# Interface edits in a nanobody designed against YdgT

The target was the transcription modulator YdgT from Enterobacteriaceae.

Target sequence: MTVLDYLLKFRKVSSLDNLEKLYDHLNYSLTNTEELINMYRAADHRRAELVSGGRLYDVGQVPKSVWRFVQ

Starting nanobody (VHH), numbered sequentially along the chain: QVQLVESGGGLVQAGGSLRLSCAASGSISSINWMGWYRQAPGKERELVAAISVYYGLIYYADSVKGRFTISRDNAKNTVYLQMNSLKPEDTAVYYCAASKYFSEYHYWGQGTQVTVSS

Folding the sequences together gives this model.
């Protein structure tokens, strides 16, 4: 699965709490490093969207100013 | 506060090797990812290699796979980047970085210059 494929999964949830539950499940169940890294990038991207009021960004287009709020 | 201090940069001929070191100190308990970014003149900063403290995972950019090796010291506060088979395209300022998450790093070293001559 690509970064975008994982991002679309994460976009089905609308809160950080539910995002972290789905992230924890995937982090436990995935064993392939490439899949895990794609999933991590997507989870980080979705965290950035949720902290910016739910605004959607294309993959690779999260503004630098938004990333400082991902803690 | 987390402080990162890099060393090991320099000038080397193509085909040569360098070993970069990064010592971390301060409030490091929340750090899960440590790694190396590089920035060549006129280009964006790119992630070269990263290692997860908590998960034990290692990431390499495709451009360095098989040539670079990231590792942690037994002291666990120091990461290394062994750079072999260096090419002129590897010329950049290399930054040590640390974060909680993989995609964006909040703590940065001052950078060390690596120059590979042909």
């Amino acid at each position: 699965m690509t970064v975008l494929d994982y991002l679309l999964k994460f976009r089905k949830v609308s809160s950080l709490d539910n995002l972290e539950k789905l992230y924890d499940h995937l982090n436990y169940s995935l064993t392939n490093t490439e899949e895990l890294i794609n999933m991590y990038r997507a989870a980080d991207h979705r965290r950035a969207e949720l902290v910016s009021g739910g605004r959607l960004y294309d993959v690779g287009q999260v503004p630098k100013s938004v990333w400082r709020f991902v803690q | 506060q987390v402080q990162l201090v890099e060393s090991g940069g320099g000038l080397v001929q193509a085909g040569g090797s360098l070993r970069l070191s990064c010592a971390a100190s301060g409030s490091i308990s929340s750090i899960n990812w440590m790694g190396w970014y590089r920035q060549a003149p006129g280009k964006e900063r790119e992630l070269v290699a990263a290692i997860s403290v908590y998960y034990g995972l290692i990431y390499y950019a495709d451009s360095v796979k098989g040539r670079f090796t990231i590792s942690r010291d037994n002291a666990k506060n120091t990461v290394y980047l062994q750079m072999n088979s260096l090419k002129p395209e590897d010329t950049a300022v290399y930054y040590c970085a640390a974060s909680k998450y993989f995609s964006e790093y909040h703590y940065w070293g001052q950078g060390t210059q690596v120059t590979v001559s042909s």

All structures and outcomes below reflect how a prediction model saw the interface, and none was measured in a laboratory.

## The CDR2 and CDR3 loops

Mutant 1, with the nanobody edits Ile58→Val + Phe102→Asn, gave a large predicted loss against the starting design, which served as the first template. Ile58 had only grazed target Thr33, whereas Phe102 had packed against target Ile37 and Arg41. The mutant could not be placed reliably, but exchanging that ring for a small polar amide seemed the likelier cause.

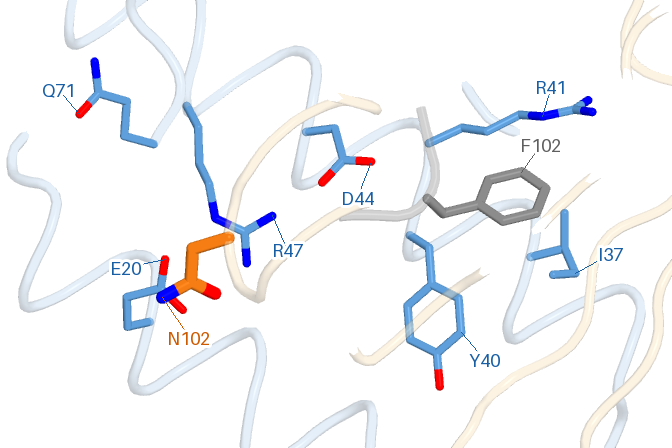
Phe102→Asn overlaid on the template's pose near target Ile37 and Arg41, with the old side chain gray, the new one orange and target residues blue. Only one of the repeated predictions is pictured each time, with dashes for its possible hydrogen bonds; the text follows the consensus of the predictions, so the two can differ.

Mutant 2, Tyr55→Asn + Lys100→Arg, was expected to be a stronger binder and became the template. In CDR2, Tyr55 had hydrogen-bonded to target Tyr23 and rested on target Tyr40, while Asn55 only brushed the latter. In CDR3, Arg100 turned a marginal contact with target Gln71 into packing and a hydrogen bond to its backbone. Either the guanidinium's extra hydrogen-bond donors or the reduced bulk at position 55 could have helped.

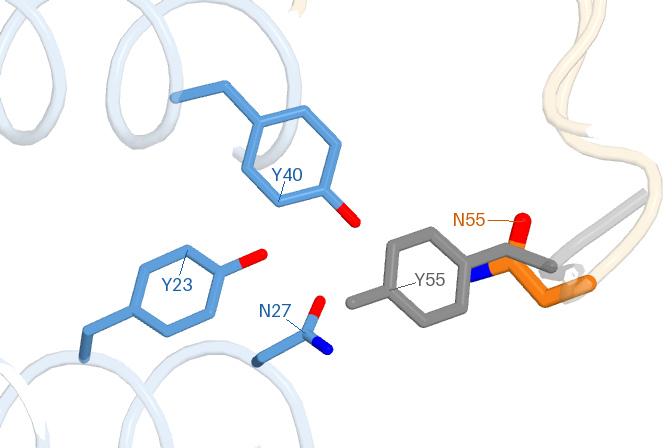
Tyr55→Asn beside target Tyr23, Asn27 and Tyr40.

For mutant 3, Asn55→Thr + Tyr59→Glu + Arg100→Tyr + Glu104→Val, predicted binding was much weaker. In the template, Tyr59 had covered target Ile37, Arg100 had held target Gln71, and Glu104 had formed a salt bridge with target Lys64 while lying against target Trp67. No dependable pose emerged. A carboxylate facing a hydrophobic isoleucine was one of several plausible liabilities.

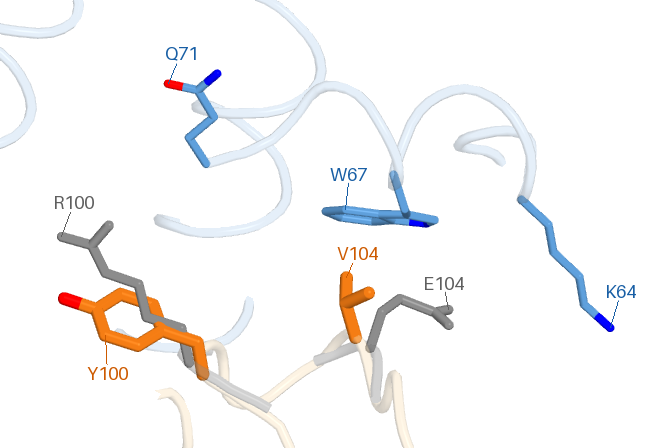
Glu104→Val + Arg100→Tyr with target Lys64, Trp67 and Gln71.

Predicted affinity also decreased sharply in mutant 4, Asn55→Ser + Leu57→Tyr + Tyr59→Phe + Tyr101→Phe. Leu57 had fitted among target Thr33, Leu36 and Tyr40, and Tyr101 among target Asp44, Arg47, Val70 and Gln71. The new arrangement was uncertain, so possible crowding at position 57 could not be separated from the removal of the hydroxyls at 59 and 101.

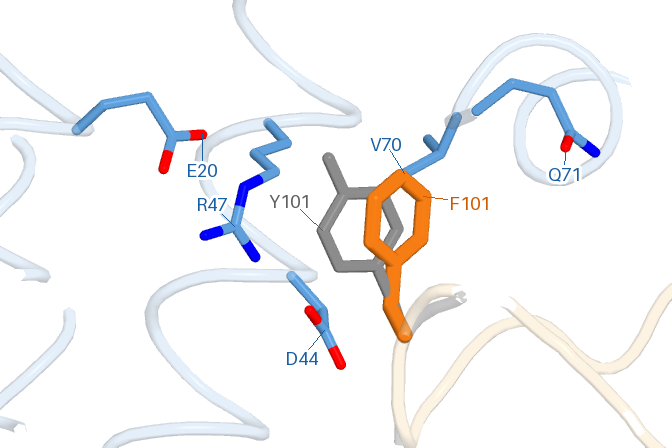
Tyr101→Phe superimposed on the template's pose, with target Asp44, Arg47, Val70 and Gln71.

## Around the target's C terminus and Asp44

Mutant 5, Arg100→Gln + Tyr101→Leu, was expected to be a weaker binder. Gln100 lost the hydrogen bond to the backbone of target Gln71 and scarcely reached that residue. Leu101 kept target Asp44 and Val70 and picked up Trp67, but gave up Arg47 and Gln71. Both edits thus withdrew from the target's last residue, which may explain the decline.

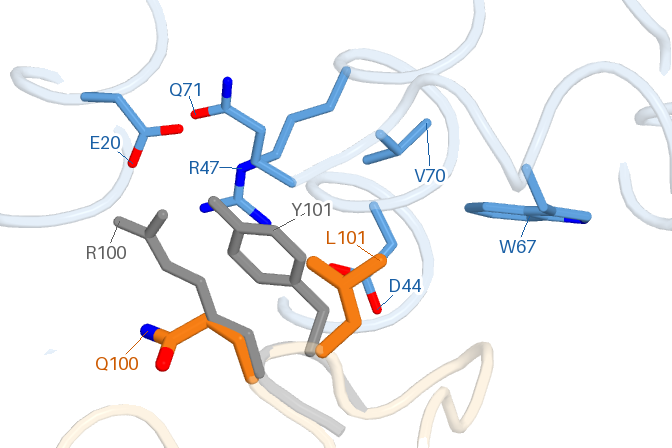
Tyr101→Leu + Arg100→Gln near target Asp44, Arg47, Trp67, Val70 and Gln71.

Mutant 6, Tyr59→Arg + Arg100→Gln, produced a large predicted loss. The old contacts with target Ile37 and Gln71 could not be followed, because the binding mode was unresolved. Gln100 had also appeared in the milder mutant 5, so suspicion fell on Arg59, which would replace an aromatic cover for target Ile37 with a positive charge near target Arg41.

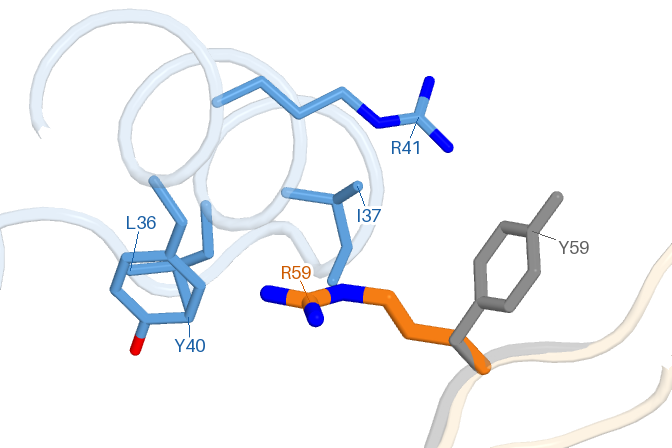
Tyr59→Arg laid onto the template's pose, near target Ile37 and Arg41.

With Ser103→Tyr + His106→Gln, mutant 7 was expected to be a far weaker binder. Ser103 had hydrogen-bonded to target Asp44 through both its backbone and its hydroxyl, while sitting against target Trp67. His106 had bonded to the backbone of target Val70. The mutant's geometry was unreliable, but a tyrosine would probably be too large to preserve serine's close pairing with the carboxylate.

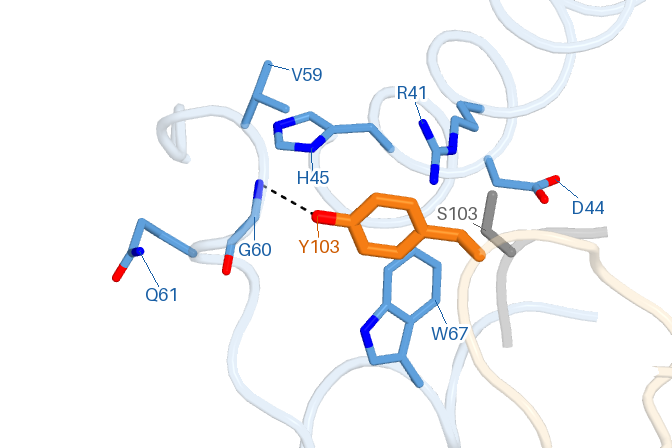
Ser103→Tyr among target Arg41, Asp44, His45 and Trp67.

In mutant 8, Asn55→Thr + Phe102→Leu, predicted affinity decreased greatly. Thr55 made no consistent contact, where asparagine had skimmed target Tyr40. Leu102 still touched target Ile37 but lost the packing on target Arg41 and its own backbone's hydrogen bond to target Asp44. New hydrogen bonds from Tyr59 to target Arg41 and from Tyr101 to the backbone of target Gln71 apparently did not compensate.

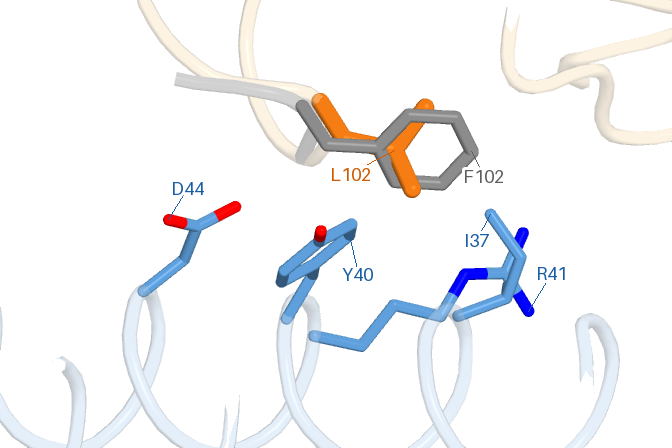
Phe102→Leu facing target Ile37, Tyr40, Arg41 and Asp44.

Mutant 9, Arg100→Trp + Tyr101→Lys, had much weaker predicted binding. Both original side chains had met target Gln71, and Tyr101 had also spanned target Asp44, Arg47 and Val70. A bulky indole and a flexible amine may have fitted this surface poorly, although there was no trustworthy complex in which to check.

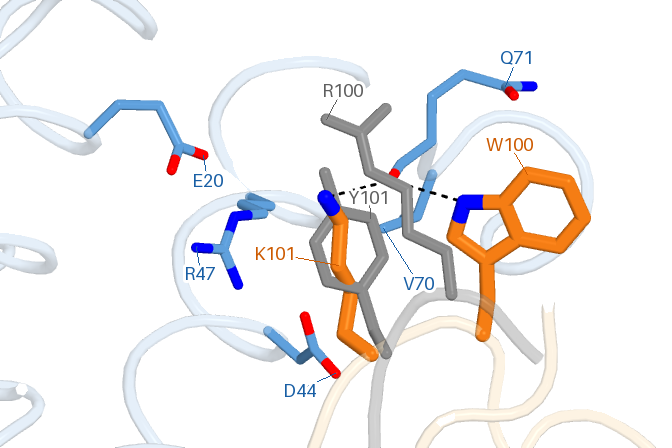
Tyr101→Lys + Arg100→Trp with target Asp44, Arg47, Val70 and Gln71.

## The target's Ile37–Tyr40 patch and Trp67

Mutant 10, Leu57→Ile + Phe102→Leu, left predicted affinity about unchanged and was not carried forward. Ile57 retained target Leu36 and Tyr40 and traded Thr33 for Ile37. Leu102 again lost target Arg41, but this time kept its backbone bond to target Asp44. Tyr59 engaged target Arg41, and Asn55 gained a hydrogen bond to target Tyr40. Leucine was therefore tolerable at 102 in some settings, and the contrast with mutant 8 suggested that the surrounding hydrogen bonds mattered.

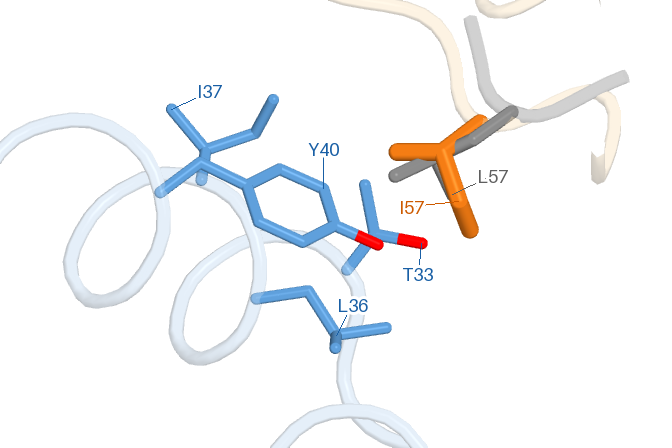
Leu57→Ile against target Thr33, Leu36, Ile37 and Tyr40.

Mutant 11, Ile58→Thr + Glu104→Tyr, brought a predicted gain and became the template. Position 58 stayed at the fringe of target Thr33. Tyr104 gave up the salt bridge to target Lys64 but remained on target Trp67, and Tyr101 gained a hydrogen bond to the backbone of target Gln71. An aromatic ring plausibly suited the tryptophan better than glutamate had, and exposed salt bridges often contribute little, though neither edit was tested alone.

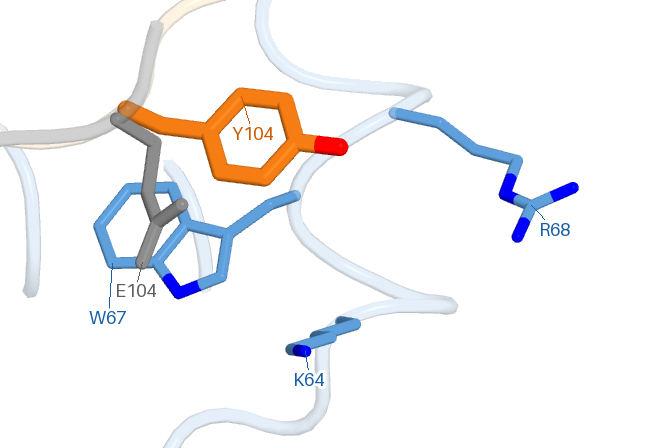
Glu104→Tyr beside target Lys64, Trp67 and Arg68.

For mutant 12, Arg100→Lys + Tyr104→Phe, predicted binding was essentially the same, and the template was retained. Arg100 by now made only glancing contact with target Gln71, as did lysine. Phe104 stayed on target Trp67 and also reached Val70, suggesting that the ring at 104 mattered more than its hydroxyl.

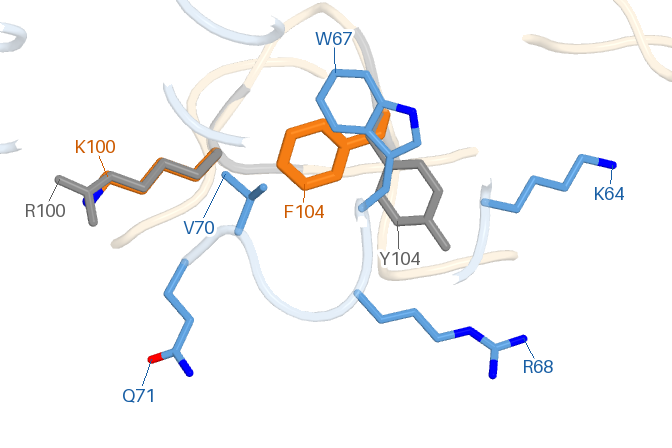
Tyr104→Phe + Arg100→Lys near target Trp67, Val70 and Gln71.

In mutant 13, Asn32→Lys + Ser52→Asn + Val53→Ile + Leu57→Val, predicted affinity increased, and all four edits entered the template. Positions 32, 52 and 53 had no persistent target contact before or after. Val57 left target Thr33 and Leu36 for Ile37 while keeping Tyr40, and Asn55 gained a hydrogen bond to that same tyrosine. The shorter side chain may have let CDR2 settle better on the helix, but indirect effects of the other edits were also possible.

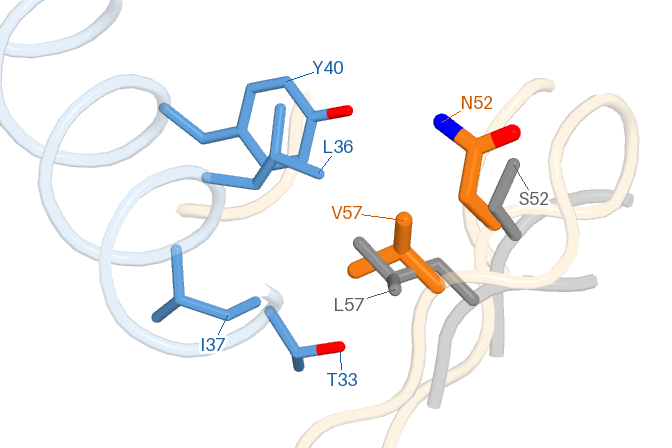
Leu57→Val + Ser52→Asn with target Thr33, Leu36, Ile37 and Tyr40.

Mutant 14, Tyr59→Met + Tyr104→Phe, was expected to be a much weaker binder. Met59 still lay on target Ile37, and Phe104 kept target Trp67 and added Val70. Target Tyr40 lost its contact with the nanobody's Val57 and gained one with Phe102. These modest shifts did not explain the size of the drop. Since Phe104 had been tolerated in mutant 12, removal of the Tyr59 side chain was the more probable cause.

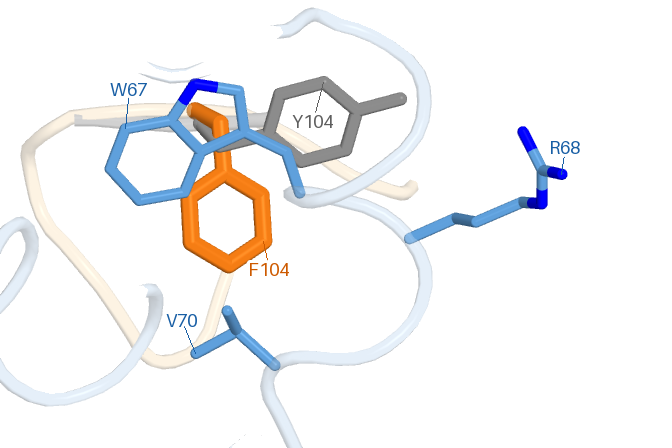
Tyr104→Phe next to target Trp67, Arg68 and Val70.

## The center of CDR3 and the interface rim

Mutant 15, Val57→Ile + Tyr101→His + Phe102→Asn + Ser103→Leu, showed a large predicted loss. It replaced three consecutive CDR3 residues that had all contacted target Asp44 and together reached from target Ile37 to Gln71. No convincing placement was found. Asn102 and a bulky residue at 103 had each accompanied earlier predicted losses, so either could have contributed.

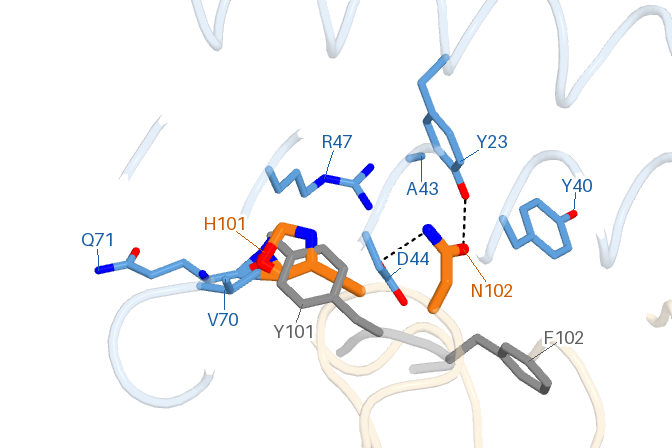
Phe102→Asn + Tyr101→His near target Tyr40, Asp44, Arg47 and Gln71.

For mutant 16, Asn55→Tyr + Arg100→Tyr, predicted binding was weaker. The restored Tyr55 forfeited the hydrogen bond to target Tyr40 and merely brushed target Asn27. Tyr100 lost the faint contact with target Gln71, while His106 gained packing on target Arg68. Together with mutant 2, this was consistent with a preference for asparagine over tyrosine at 55, although position 100 had changed both times.

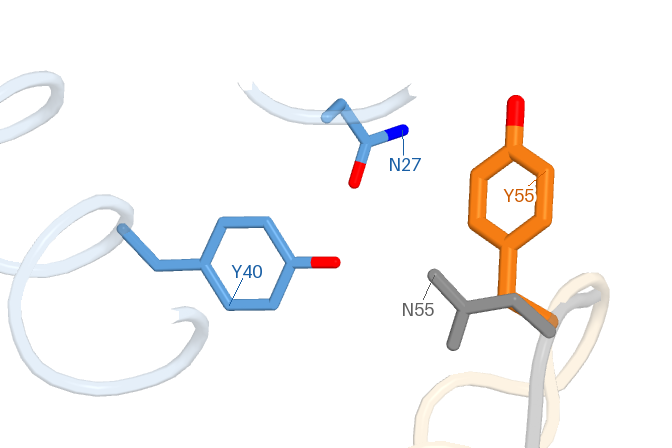
Asn55→Tyr with target Asn27 and Tyr40.

Mutant 17 combined Arg100→Tyr + Tyr101→Leu + Ser103→Tyr + Tyr104→Ala, and its predicted affinity decreased steeply. The edits removed the side chains that had hydrogen-bonded to target Gln71 and Asp44, along with the ring on target Trp67, which alanine would be too short to replace. The pose was too uncertain to apportion the effect.

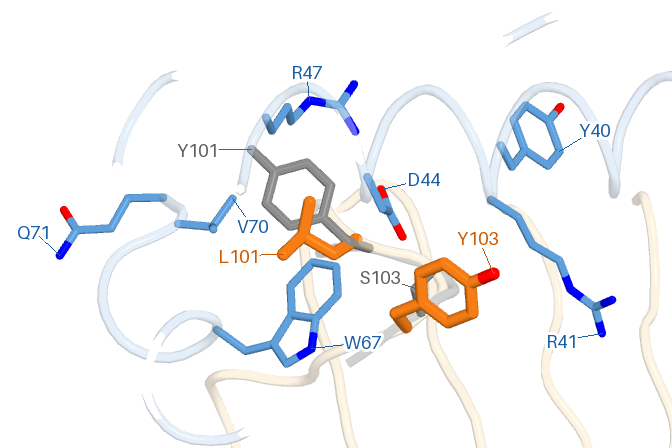
Tyr101→Leu + Ser103→Tyr among target Asp44, Arg47, Trp67 and Gln71.

Mutant 18, Asn55→Asp + Val57→Asn + Phe102→Gln + Ser103→Lys, was expected to be a far weaker binder. Val57 and Phe102 had both covered target Ile37, and polar amides were probably poor substitutes there. Lysine might in principle have paired with target Asp44, but was likely too long for the space serine had occupied. With no settled pose, these explanations remained tentative.

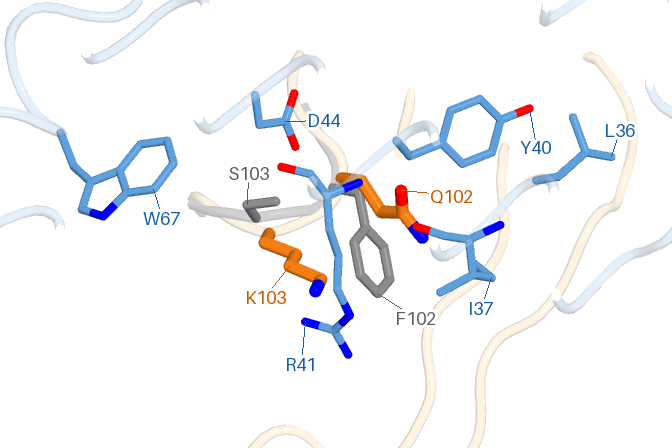
Phe102→Gln + Ser103→Lys mapped onto the template's pose, near target Ile37, Arg41, Asp44 and Trp67.

Mutant 19, Tyr101→Arg + His106→Pro, caused no clear change in predicted binding and was not adopted. Arg101 kept the hydrogen bond to the backbone of target Gln71 and still lay against target Arg47, but lost tyrosine's other packing. Pro106 lost the bond to the backbone of target Val70. A new salt bridge from Arg101 to target Glu20 may have offset these losses and the repulsion between the adjacent arginines.

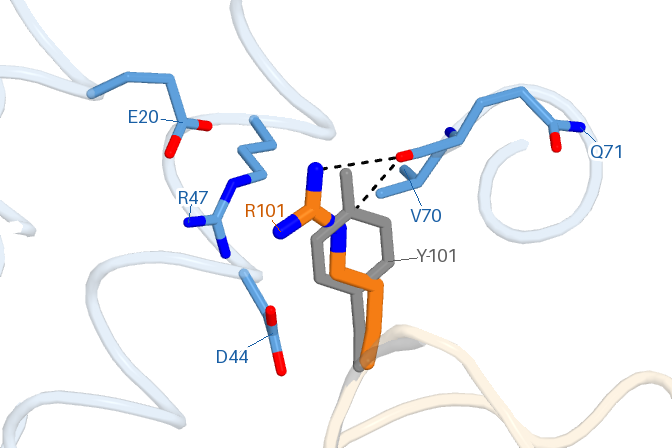
Tyr101→Arg with target Glu20, Arg47 and Gln71.

## The interface as a whole

Mutant 13 was the best design overall. It had a confidently modelled interface and was expected to be a much stronger binder than the starting nanobody. It carried Asn32→Lys + Ser52→Asn + Val53→Ile + Tyr55→Asn + Leu57→Val + Ile58→Thr + Lys100→Arg + Glu104→Tyr.

Final sequence: QVQLVESGGGLVQAGGSLRLSCAASGSISSIKWMGWYRQAPGKERELVAAINIYNGVTYYADSVKGRFTISRDNAKNTVYLQMNSLKPEDTAVYYCAASRYFSYYHYWGQGTQVTVSS

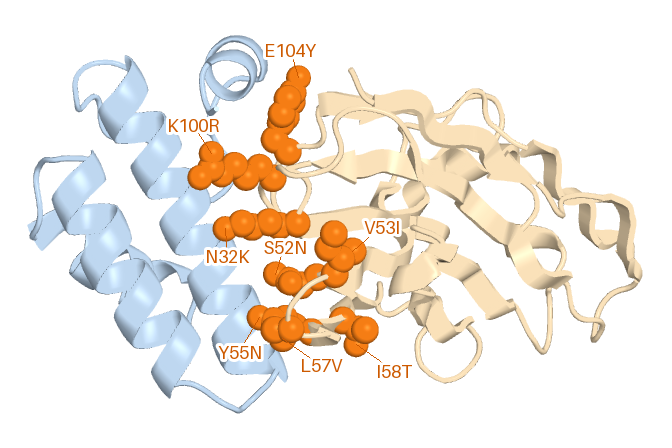
The final complex, with the target pale blue, the nanobody pale orange and side chains that differ from the start as orange spheres.

The predictions favored a binder that covered the target's Ile37–Tyr40 patch with nonpolar surface and met its Asp44 with close hydrogen bonds. Because edits always came in groups, the preferences at single positions were inferred. On the nanobody, the patch was best served by Trp33, a compact aliphatic residue at 57, Tyr59 and a hydrophobic residue at 102, where phenylalanine was a safer choice than leucine. Asn55 added a hydrogen bond to target Tyr40, while Ser103 and the backbone of residue 102 held target Asp44.

Toward the target's C terminus, the predictions favored an aromatic ring at binder position 104, tyrosine or phenylalanine, against target Trp67. Position 101 called for a large side chain able to lie on target Arg47 and hydrogen-bond to the backbone of target Gln71, as tyrosine and arginine did. Either arginine or lysine served at 100, and the His106 contact was dispensable in at least one setting. The edits to avoid, judging by the predicted losses, were replacing Tyr59, placing a polar amide at 102 and putting a bulky side chain in place of Ser103.